Redesigning a minibinder against the acyltransferase YncA

The target is the L-amino acid N-acyltransferase YncA from Halobacterium, possibly one domain of it.

Target sequence: MNVREARPGDASAVRRVADAAWHDAHAPIVGPETVEEFLANYYDVADLRARYAEDDGSTTFVAEDGEVVGYATGVPTDDAYDLAAIYVHPDRQSEGVGSRLVETVESRARETDYDTLRLVVMADNDSSRGFYEAHGFEHADDDYDSELGVQNCIYEKRLD

The starting binder is an 84-residue minibinder: GIRYIVPLYLVDEESGSELPSVSVKIKDKEGLEEKIKEKLKEVFNAKDVKVELLSKNLNKIRLPIKAEIDGKKYEGYAYIIRVR

Modelled complex:
Amino acid sequence: MNVREARPGDASAVRRVADAAWHDAHAPIVGPETVEEFLANYYDVADLRARYAEDDGSTTFVAEDGEVVGYATGVPTDDAYDLAAIYVHPDRQSEGVGSRLVETVESRARETDYDTLRLVVMADNDSSRGFYEAHGFEHADDDYDSELGVQNCIYEKRLD
Amino acid sequence: GIRYIVPLYLVDEESGSELPSVSVKIKDKEGLEEKIKEKLKEVFNAKDVKVELLSKNLNKIRLPIKAEIDGKKYEGYAYIIRVR
């Protein structure tokens, strides 16, 4: 398994992983119609291709093992490095892909002189919350996402 | 945390020369037009910034922008990227 920065040619594969992972993780919380609308709005393949061809202020990493099986997005902000997205295809979960992606984003945060990695997770997503806690993240705050209509938890990890 | 990144891509209307890319990073879309104006003023000393907001279409991935920088007219787009 290799983790690298996304290229424009990865757009279709990222969309495929997002389709599977969002339906698996989020549809039970927000409903499948909300997931479909969100993916149509923000994971259009042509838009992803353009995004990976340009410097948009974020970095997306892909995990590949013959094919793309996961992705994660890091975003530098004024006060923390955000692990803005992390998704693994449901058929490839519990194989260490998510851990490799977190570690890659964490390494990028350290290389760019951040002392805090931050993420947002749906409050009702117990398995993801447990995953982040196992990686040294702590529940720091709460948030409401008016577009998705969900309560979120904000987690932070201090980087030494 | 940040839910949206809004990169701004502007070109000189006459020459086609591109400005360096910059982005606005936000949690919520409220006040996005003002944040775009503030960013362009901060980085490029832009004036007369106009952002065309299509009413209910803030879920559209691009918003037309016009601005004046160093006496030259620039045009381009802001792209709304959901990063969660």

Every structure and every effect on binding described here was computed, and none was measured at the bench.

The first round combined K25S/R84I. With both mutations in place, binding to the target was predicted to be weaker than for the parent sequence, meaning the best design so far, so the starting binder was kept. In the parent, the binder's Lys25, on its second strand, packed against target Val75 and hydrogen-bonded to the backbone of Pro76. Arg84, at the binder's C-terminus, made only slight contact with target Phe38, Ala84, Val120 and Asp145. The variant's arrangement could not be modelled with confidence, so its new contacts are unknown. Serine is shorter and uncharged, and probably could not replace what the lysine did, but the two changes were not separated.

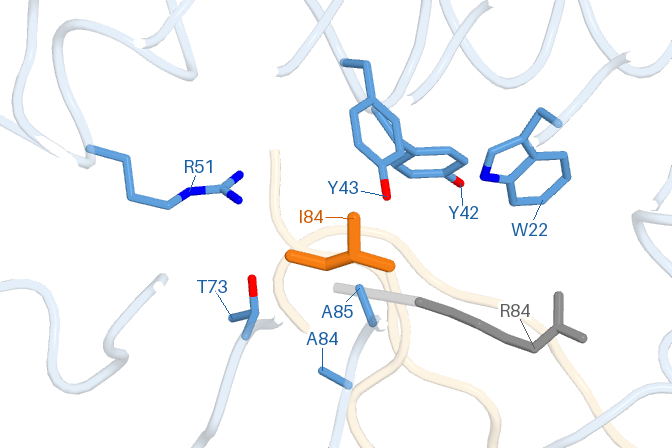
R84I in close-up, with the old side chain in gray, the new one in orange and target residues including Trp22, Tyr42, Tyr43 and Ala84 in blue. Dashes in these pictures mark polar contacts in a single prediction; a bond that most other predictions lack is treated as absent in the text.

The next round returned to Lys25 with K25F/K29T. For this variant, we'd expect binding to be weaker than the parent sequence's, and it was not carried forward. Lys25 had the same role as before, while Lys29, in a binder loop, hydrogen-bonded to target Tyr42. Again the model gave no dependable placement for the new side chains. Phenylalanine is greasy but cannot form a side-chain hydrogen bond, which may be part of the cost. Threonine is much shorter than lysine and may not reach Tyr42, and the blame cannot be divided between them.

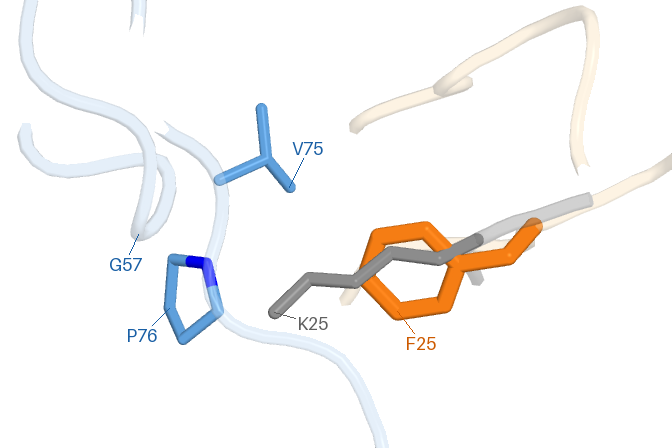
K25F in close-up, with target residues Gly57, Val75 and Pro76.

The third round paired K29R/R84I. The complex between the target and this variant was predicted to bind more tightly than the parent, and it became the new parent sequence. Ile84 now packed against target Trp22, Phe38, Val120, Val121 and Met122, and the binder's backbone at this position hydrogen-bonded to target Ala84 and Tyr87. Arg29 kept only a light contact with Tyr42. The binder also shifted on the target: Tyr4 gained contact with Tyr42, while Tyr9 and Ser21 lost hydrogen bonds to the backbone of Asp55. A greasy side chain suits this largely nonpolar patch better than a charged one, which probably helped, although K29R came along with it.

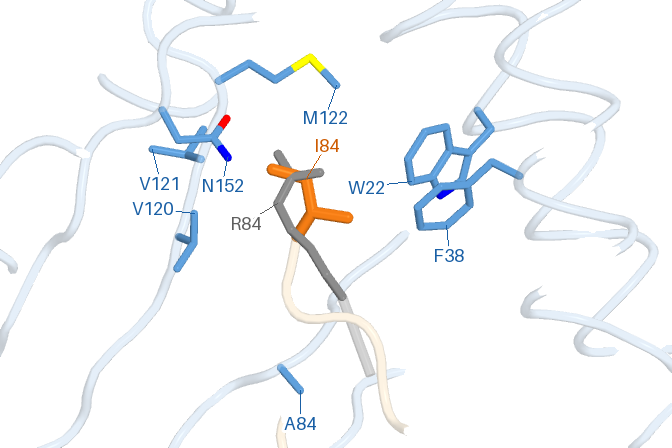
R84I in close-up, with target residues Trp22, Phe38, Ala84, Val120, Val121, Met122 and Asn152.

Then came R3P/Y77H. With these mutations, predicted binding was far weaker than for the parent sequence, which stayed in place. Arg3, on the binder's first strand, had formed a salt bridge with target Asp145 and a hydrogen bond to the backbone of Tyr144. Pro3 held no lasting contact. Tyr77, on the binder's last strand, had only grazed target Glu54, and His77 did not touch the target. The binder shifted again, and Tyr4 lost its contacts with Tyr42. Losing a positive charge beside an acidic residue is a likely contributor, but the pair was tested only together.

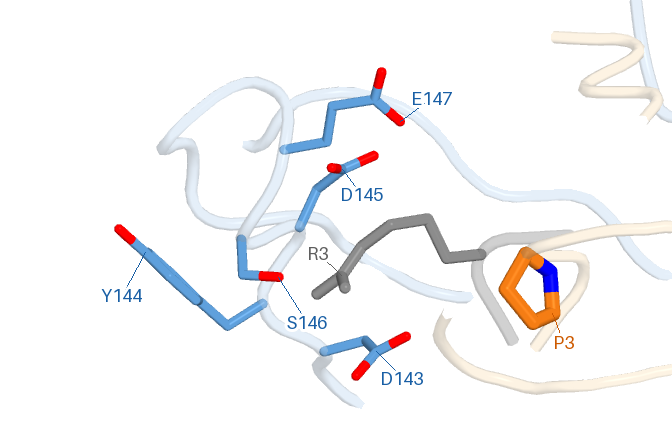
R3P in close-up, with target residues Asp143, Tyr144, Asp145, Ser146 and Glu147.

R82I/I84P followed. For this variant, we'd expect binding to be much weaker than the parent sequence's, and the parent was retained. Arg82, on the binder's last strand, had packed on target Phe38 and Tyr42 and formed salt bridges with Asp145 and Glu147. Ile84 had filled the nonpolar patch described above. No reliable arrangement emerged for either replacement. Isoleucine cannot pair with the two acids, and proline is a smaller greasy residue with no backbone NH to offer, so both changes could plausibly hurt.

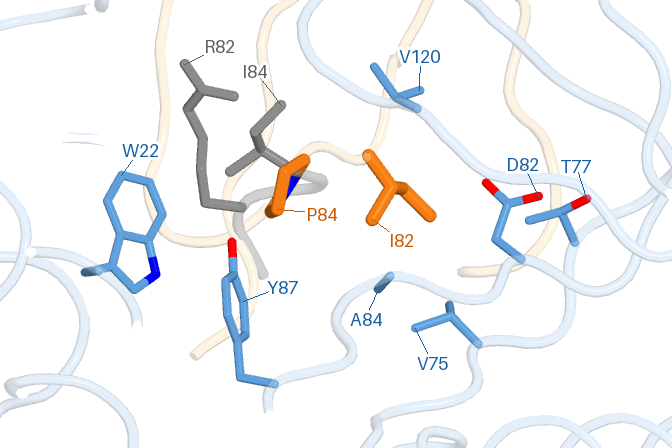
I84P and R82I in close-up, with target residues including Trp22, Val75, Asp82, Tyr87 and Val120.

The following round made K47E/I61M. The modelled complex bound more tightly than the parent, and the double mutant became the new parent sequence. Residue 47, in a binder loop, touched nothing on the target either before or after. Ile61, in another loop, had packed on target Tyr42 and Asp47. Met61 kept those contacts, added Asn41 and Arg51, and its backbone hydrogen-bonded to the backbone of Asn41. Elsewhere, Lys25 gained a salt bridge with target Asp82, while Lys27 lost one with Asp143. Methionine's longer, flexible side chain may explain the wider contact, but K47E was never tested alone, so its share is unknown.

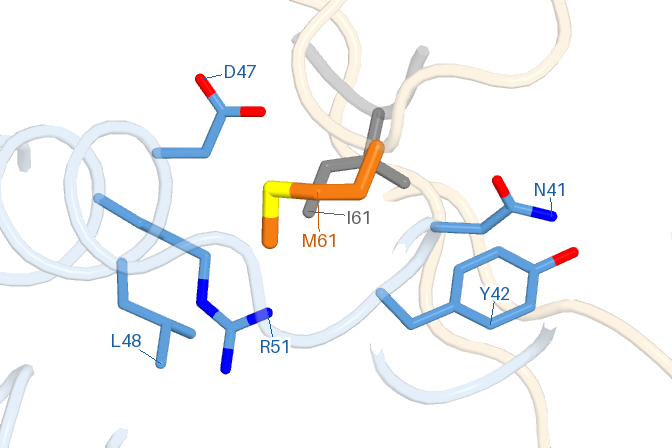
I61M in close-up, with target residues Asn41, Tyr42, Asp47, Leu48 and Arg51.

Y79V was tested alone. With this mutation in place, binding was predicted to be weaker than for the parent sequence, which was kept. Tyr79, on the binder's last strand, had packed on target Arg51 and Asp56 and hydrogen-bonded to Glu54. Val79 preserved the packing but lost the hydrogen bond. Valine has no hydroxyl group, so that loss is the simplest explanation, though salt bridges from Lys25 and Lys60 also disappeared.

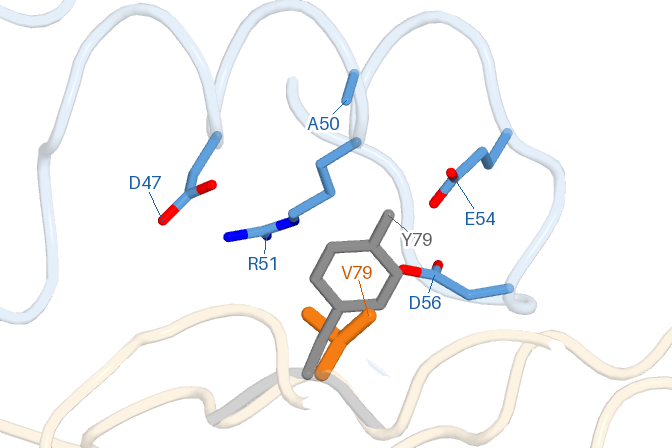
Y79V in close-up, with target residues Asp47, Ala50, Arg51, Glu54 and Asp56.

L8I was another single mutation. For this variant, we'd expect binding to be weaker than the parent sequence's, and it was not adopted. Leu8, on the binder's first strand, had only brushed target Asp56, and Ile8 lost even that. The direct contacts do not account for the result. Lys25 lost its links to Thr77 and Asp82 in the same model, which may matter more.

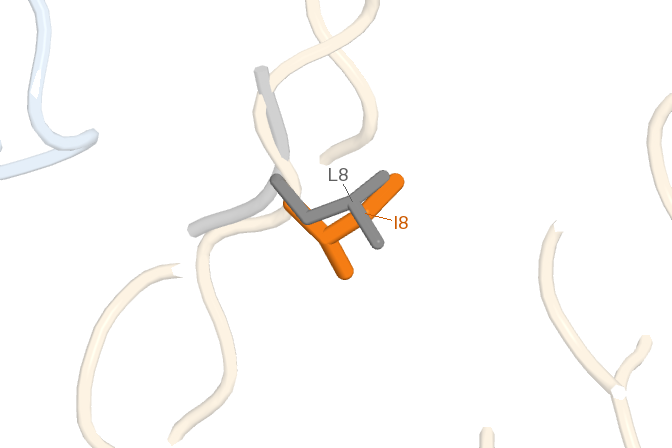
L8I in close-up, where no target residue lies close enough to be drawn.

The next round tried G1P/Y4W. The complex was predicted to bind less tightly than the parent, and the parent sequence carried on. Tyr4, on the binder's first strand, had hydrogen-bonded to both Tyr42 and Glu147 of the target. Trp4 still hydrogen-bonded to Tyr42 and packed on both residues, but its hydrogen bond to Glu147 was gone. Pro1 packed on target Asp143, where Gly1 had made only a faint contact. The lost hydrogen bond may explain the drop, although the two mutations were not separated and several contacts were gained.

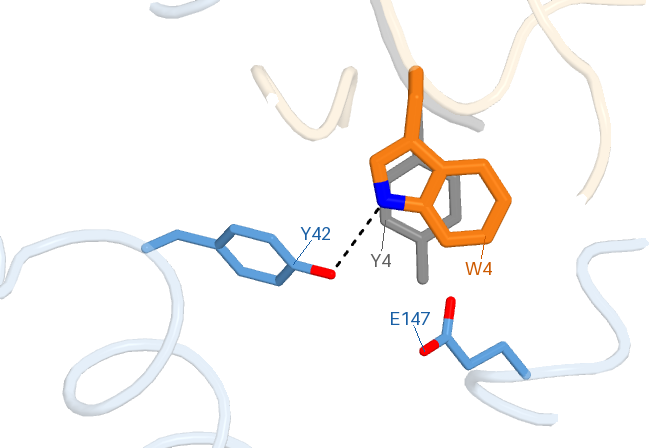
Y4W in close-up, with target residues Tyr42 and Glu147.

N59Y/R62M came next. With both in place, predicted binding was far weaker than for the parent sequence, which remained the reference. Asn59, in a binder loop, had slight contact with target Asn41. Arg62, on the fourth strand, had packed on Asp47 and Ala50 and formed a salt bridge with Glu54. The variant had no trustworthy modelled arrangement. Methionine carries no charge to pair with Glu54, a probable cost, but N59Y may also have contributed.

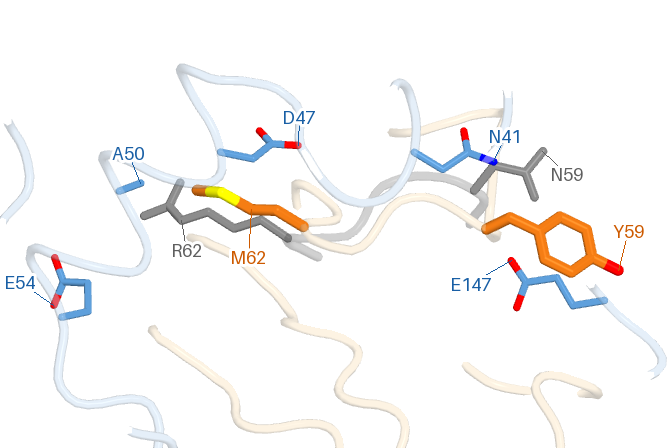
R62M and N59Y in close-up, with target residues Asn41, Asp47, Ala50, Glu54 and Glu147.

The pair Y77K/Y79R was then examined. For this variant, we'd expect binding to be much weaker than the parent sequence's, so the parent was left unchanged. Lys77 made no lasting contact with the target. Arg79 only skimmed Asp47 and Arg51, losing Tyr79's packing and its hydrogen bond to Glu54. The binder also moved, and Tyr4 no longer packed on Tyr42. Placing a positive charge near target Arg51 may be unfavorable, but the shift and the second mutation prevent a firm assignment.

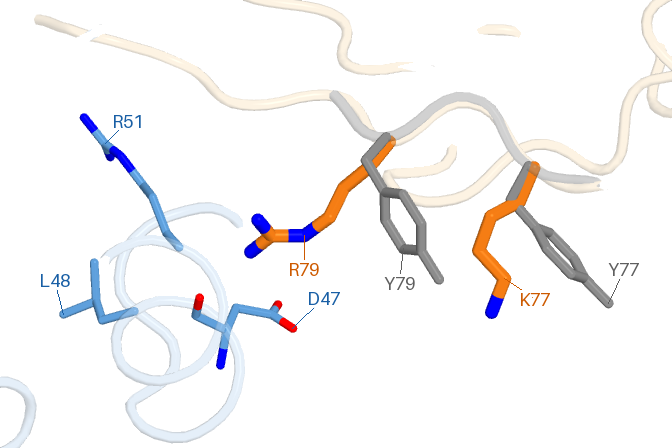
Y79R and Y77K in close-up, with the old binder laid onto the new pose and target residues Asp47, Leu48 and Arg51.

R29I/R82T was the next combination. The modelled complex bound far less tightly than the parent, which was retained. Arg29 had hydrogen-bonded to target Tyr42, and Arg82 had packed on Phe38 and Tyr42 while pairing with Asp145 and Glu147. The positions of the replacements could not be resolved with confidence. Neither isoleucine nor threonine carries a positive charge, so the lost pairing at position 82 probably hurt, with an unknown share from position 29.

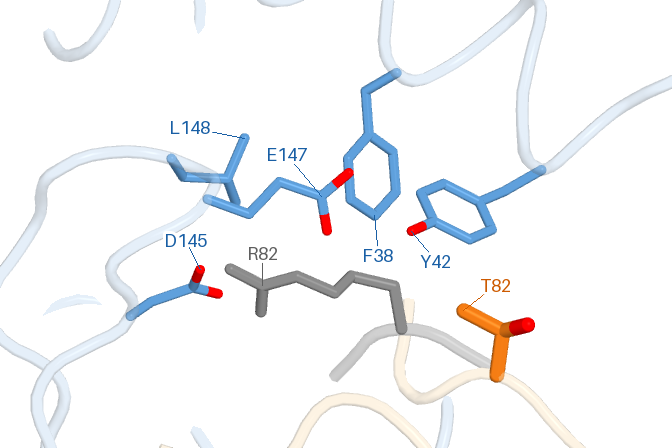
R82T in close-up, with target residues Phe38, Tyr42, Asp145, Glu147 and Leu148.

R29K restored the original lysine at that position. With this mutation alone, binding was predicted to be stronger than for the parent sequence, and it was carried forward. Both side chains hydrogen-bonded to target Tyr42, so the local contacts do not explain the gain. Elsewhere, Met61 added packing on Leu48, while Lys60 lost a salt bridge with Asp47 and Val83 lost its packing on target Ala84.

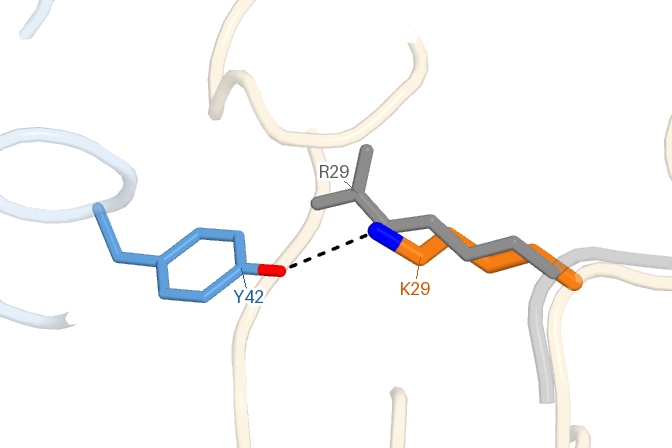
R29K in close-up, with target residue Tyr42.

Y77P changed one residue on the binder's last strand. For this variant, we'd expect binding to be much weaker than the parent sequence's, and the parent was kept. Tyr77 had barely met target Glu54, and Pro77 did not meet it at all, too small a change to explain so large an effect. Proline lacks a backbone NH and often disturbs strands, which may be the real problem. Hydrogen bonds from Ser23 and Lys25 to the target were also lost.

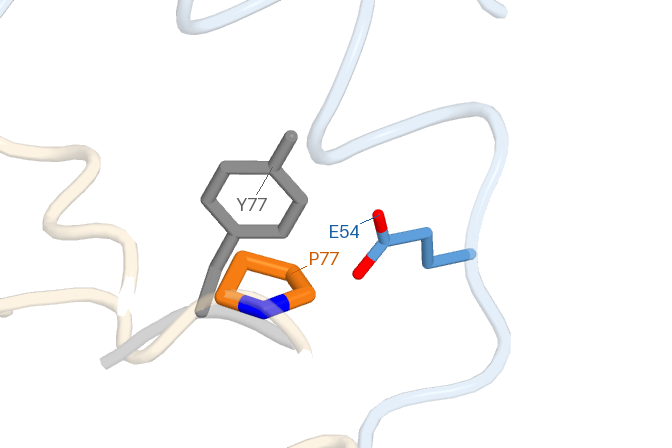
Y77P in close-up, with target residue Glu54.

S23A/R62H was also tried. The complex was predicted to bind far less tightly than the parent, so the parent sequence stood. Ser23, on the binder's second strand, had hydrogen-bonded to the backbone of target Pro76, whereas Ala23 made only light contact there. His62 kept packing on Asp47 and gained a hydrogen bond to it, but lost the salt bridge with Glu54 and the packing on Ala50. Both changes removed polar links, and either could be responsible.

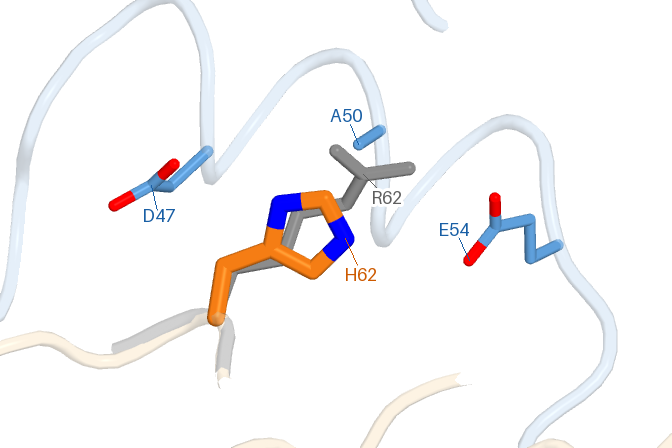
R62H in close-up, with target residues Asp47, Ala50 and Glu54.

That was the last round, and the best design is the one that emerged from R29K. It differs from the starting binder by K47E, I61M and R84I, with position 29 back to lysine, and its predicted binding is far stronger than the start's.

Final sequence: GIRYIVPLYLVDEESGSELPSVSVKIKDKEGLEEKIKEKLKEVFNAEDVKVELLSKNLNKMRLPIKAEIDGKKYEGYAYIIRVI

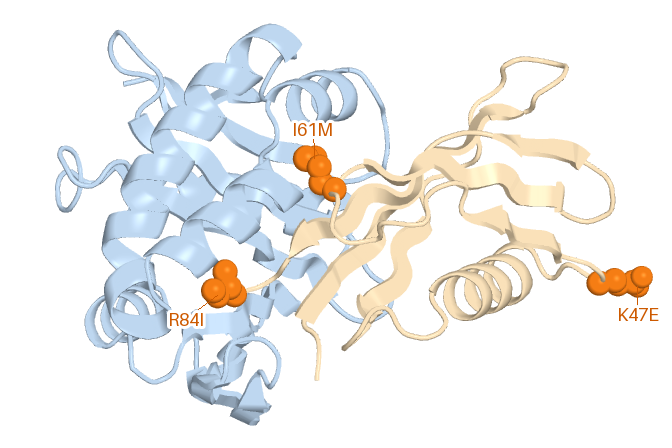
The whole final complex, with the target in pale blue, the binder in pale orange and the side chains that differ from the start as orange spheres.

Taken together, the predictions favor a binder that meets this target's acidic rim with positive charge and its nonpolar patch with greasy side chains. Arginine looks best at binder position 82, facing Asp145 and Glu147, and at 62, facing Glu54; every replacement there was predicted to be far worse, though always alongside another mutation. Arg3, beside Asp145, fits the same pattern on thinner evidence. Lys25 sits near Asp79 and Asp82, and neither serine nor phenylalanine served in its place, again in paired tests.

Tyrosine is favored at 79, where losing the hydrogen bond to Glu54 coincided with weaker predicted binding even in a single mutant. Tyr4 and Ser23 also seem worth keeping for their polar contacts, with less certainty. Position 84 appears to want a greasy residue such as isoleucine against Trp22, His26 and Met122, and methionine at 61 spreads well over Tyr42, Asp47, Leu48 and Arg51, though both arrived with partners. Lysine is preferred over arginine at 29, for reasons the contacts do not show.

The predictions advise against proline at 77, and against disturbing Leu8 merely because it barely touches the target. They also suggest caution about trading charged or hydrogen-bonding side chains for neutral or greasy ones along the acidic rim.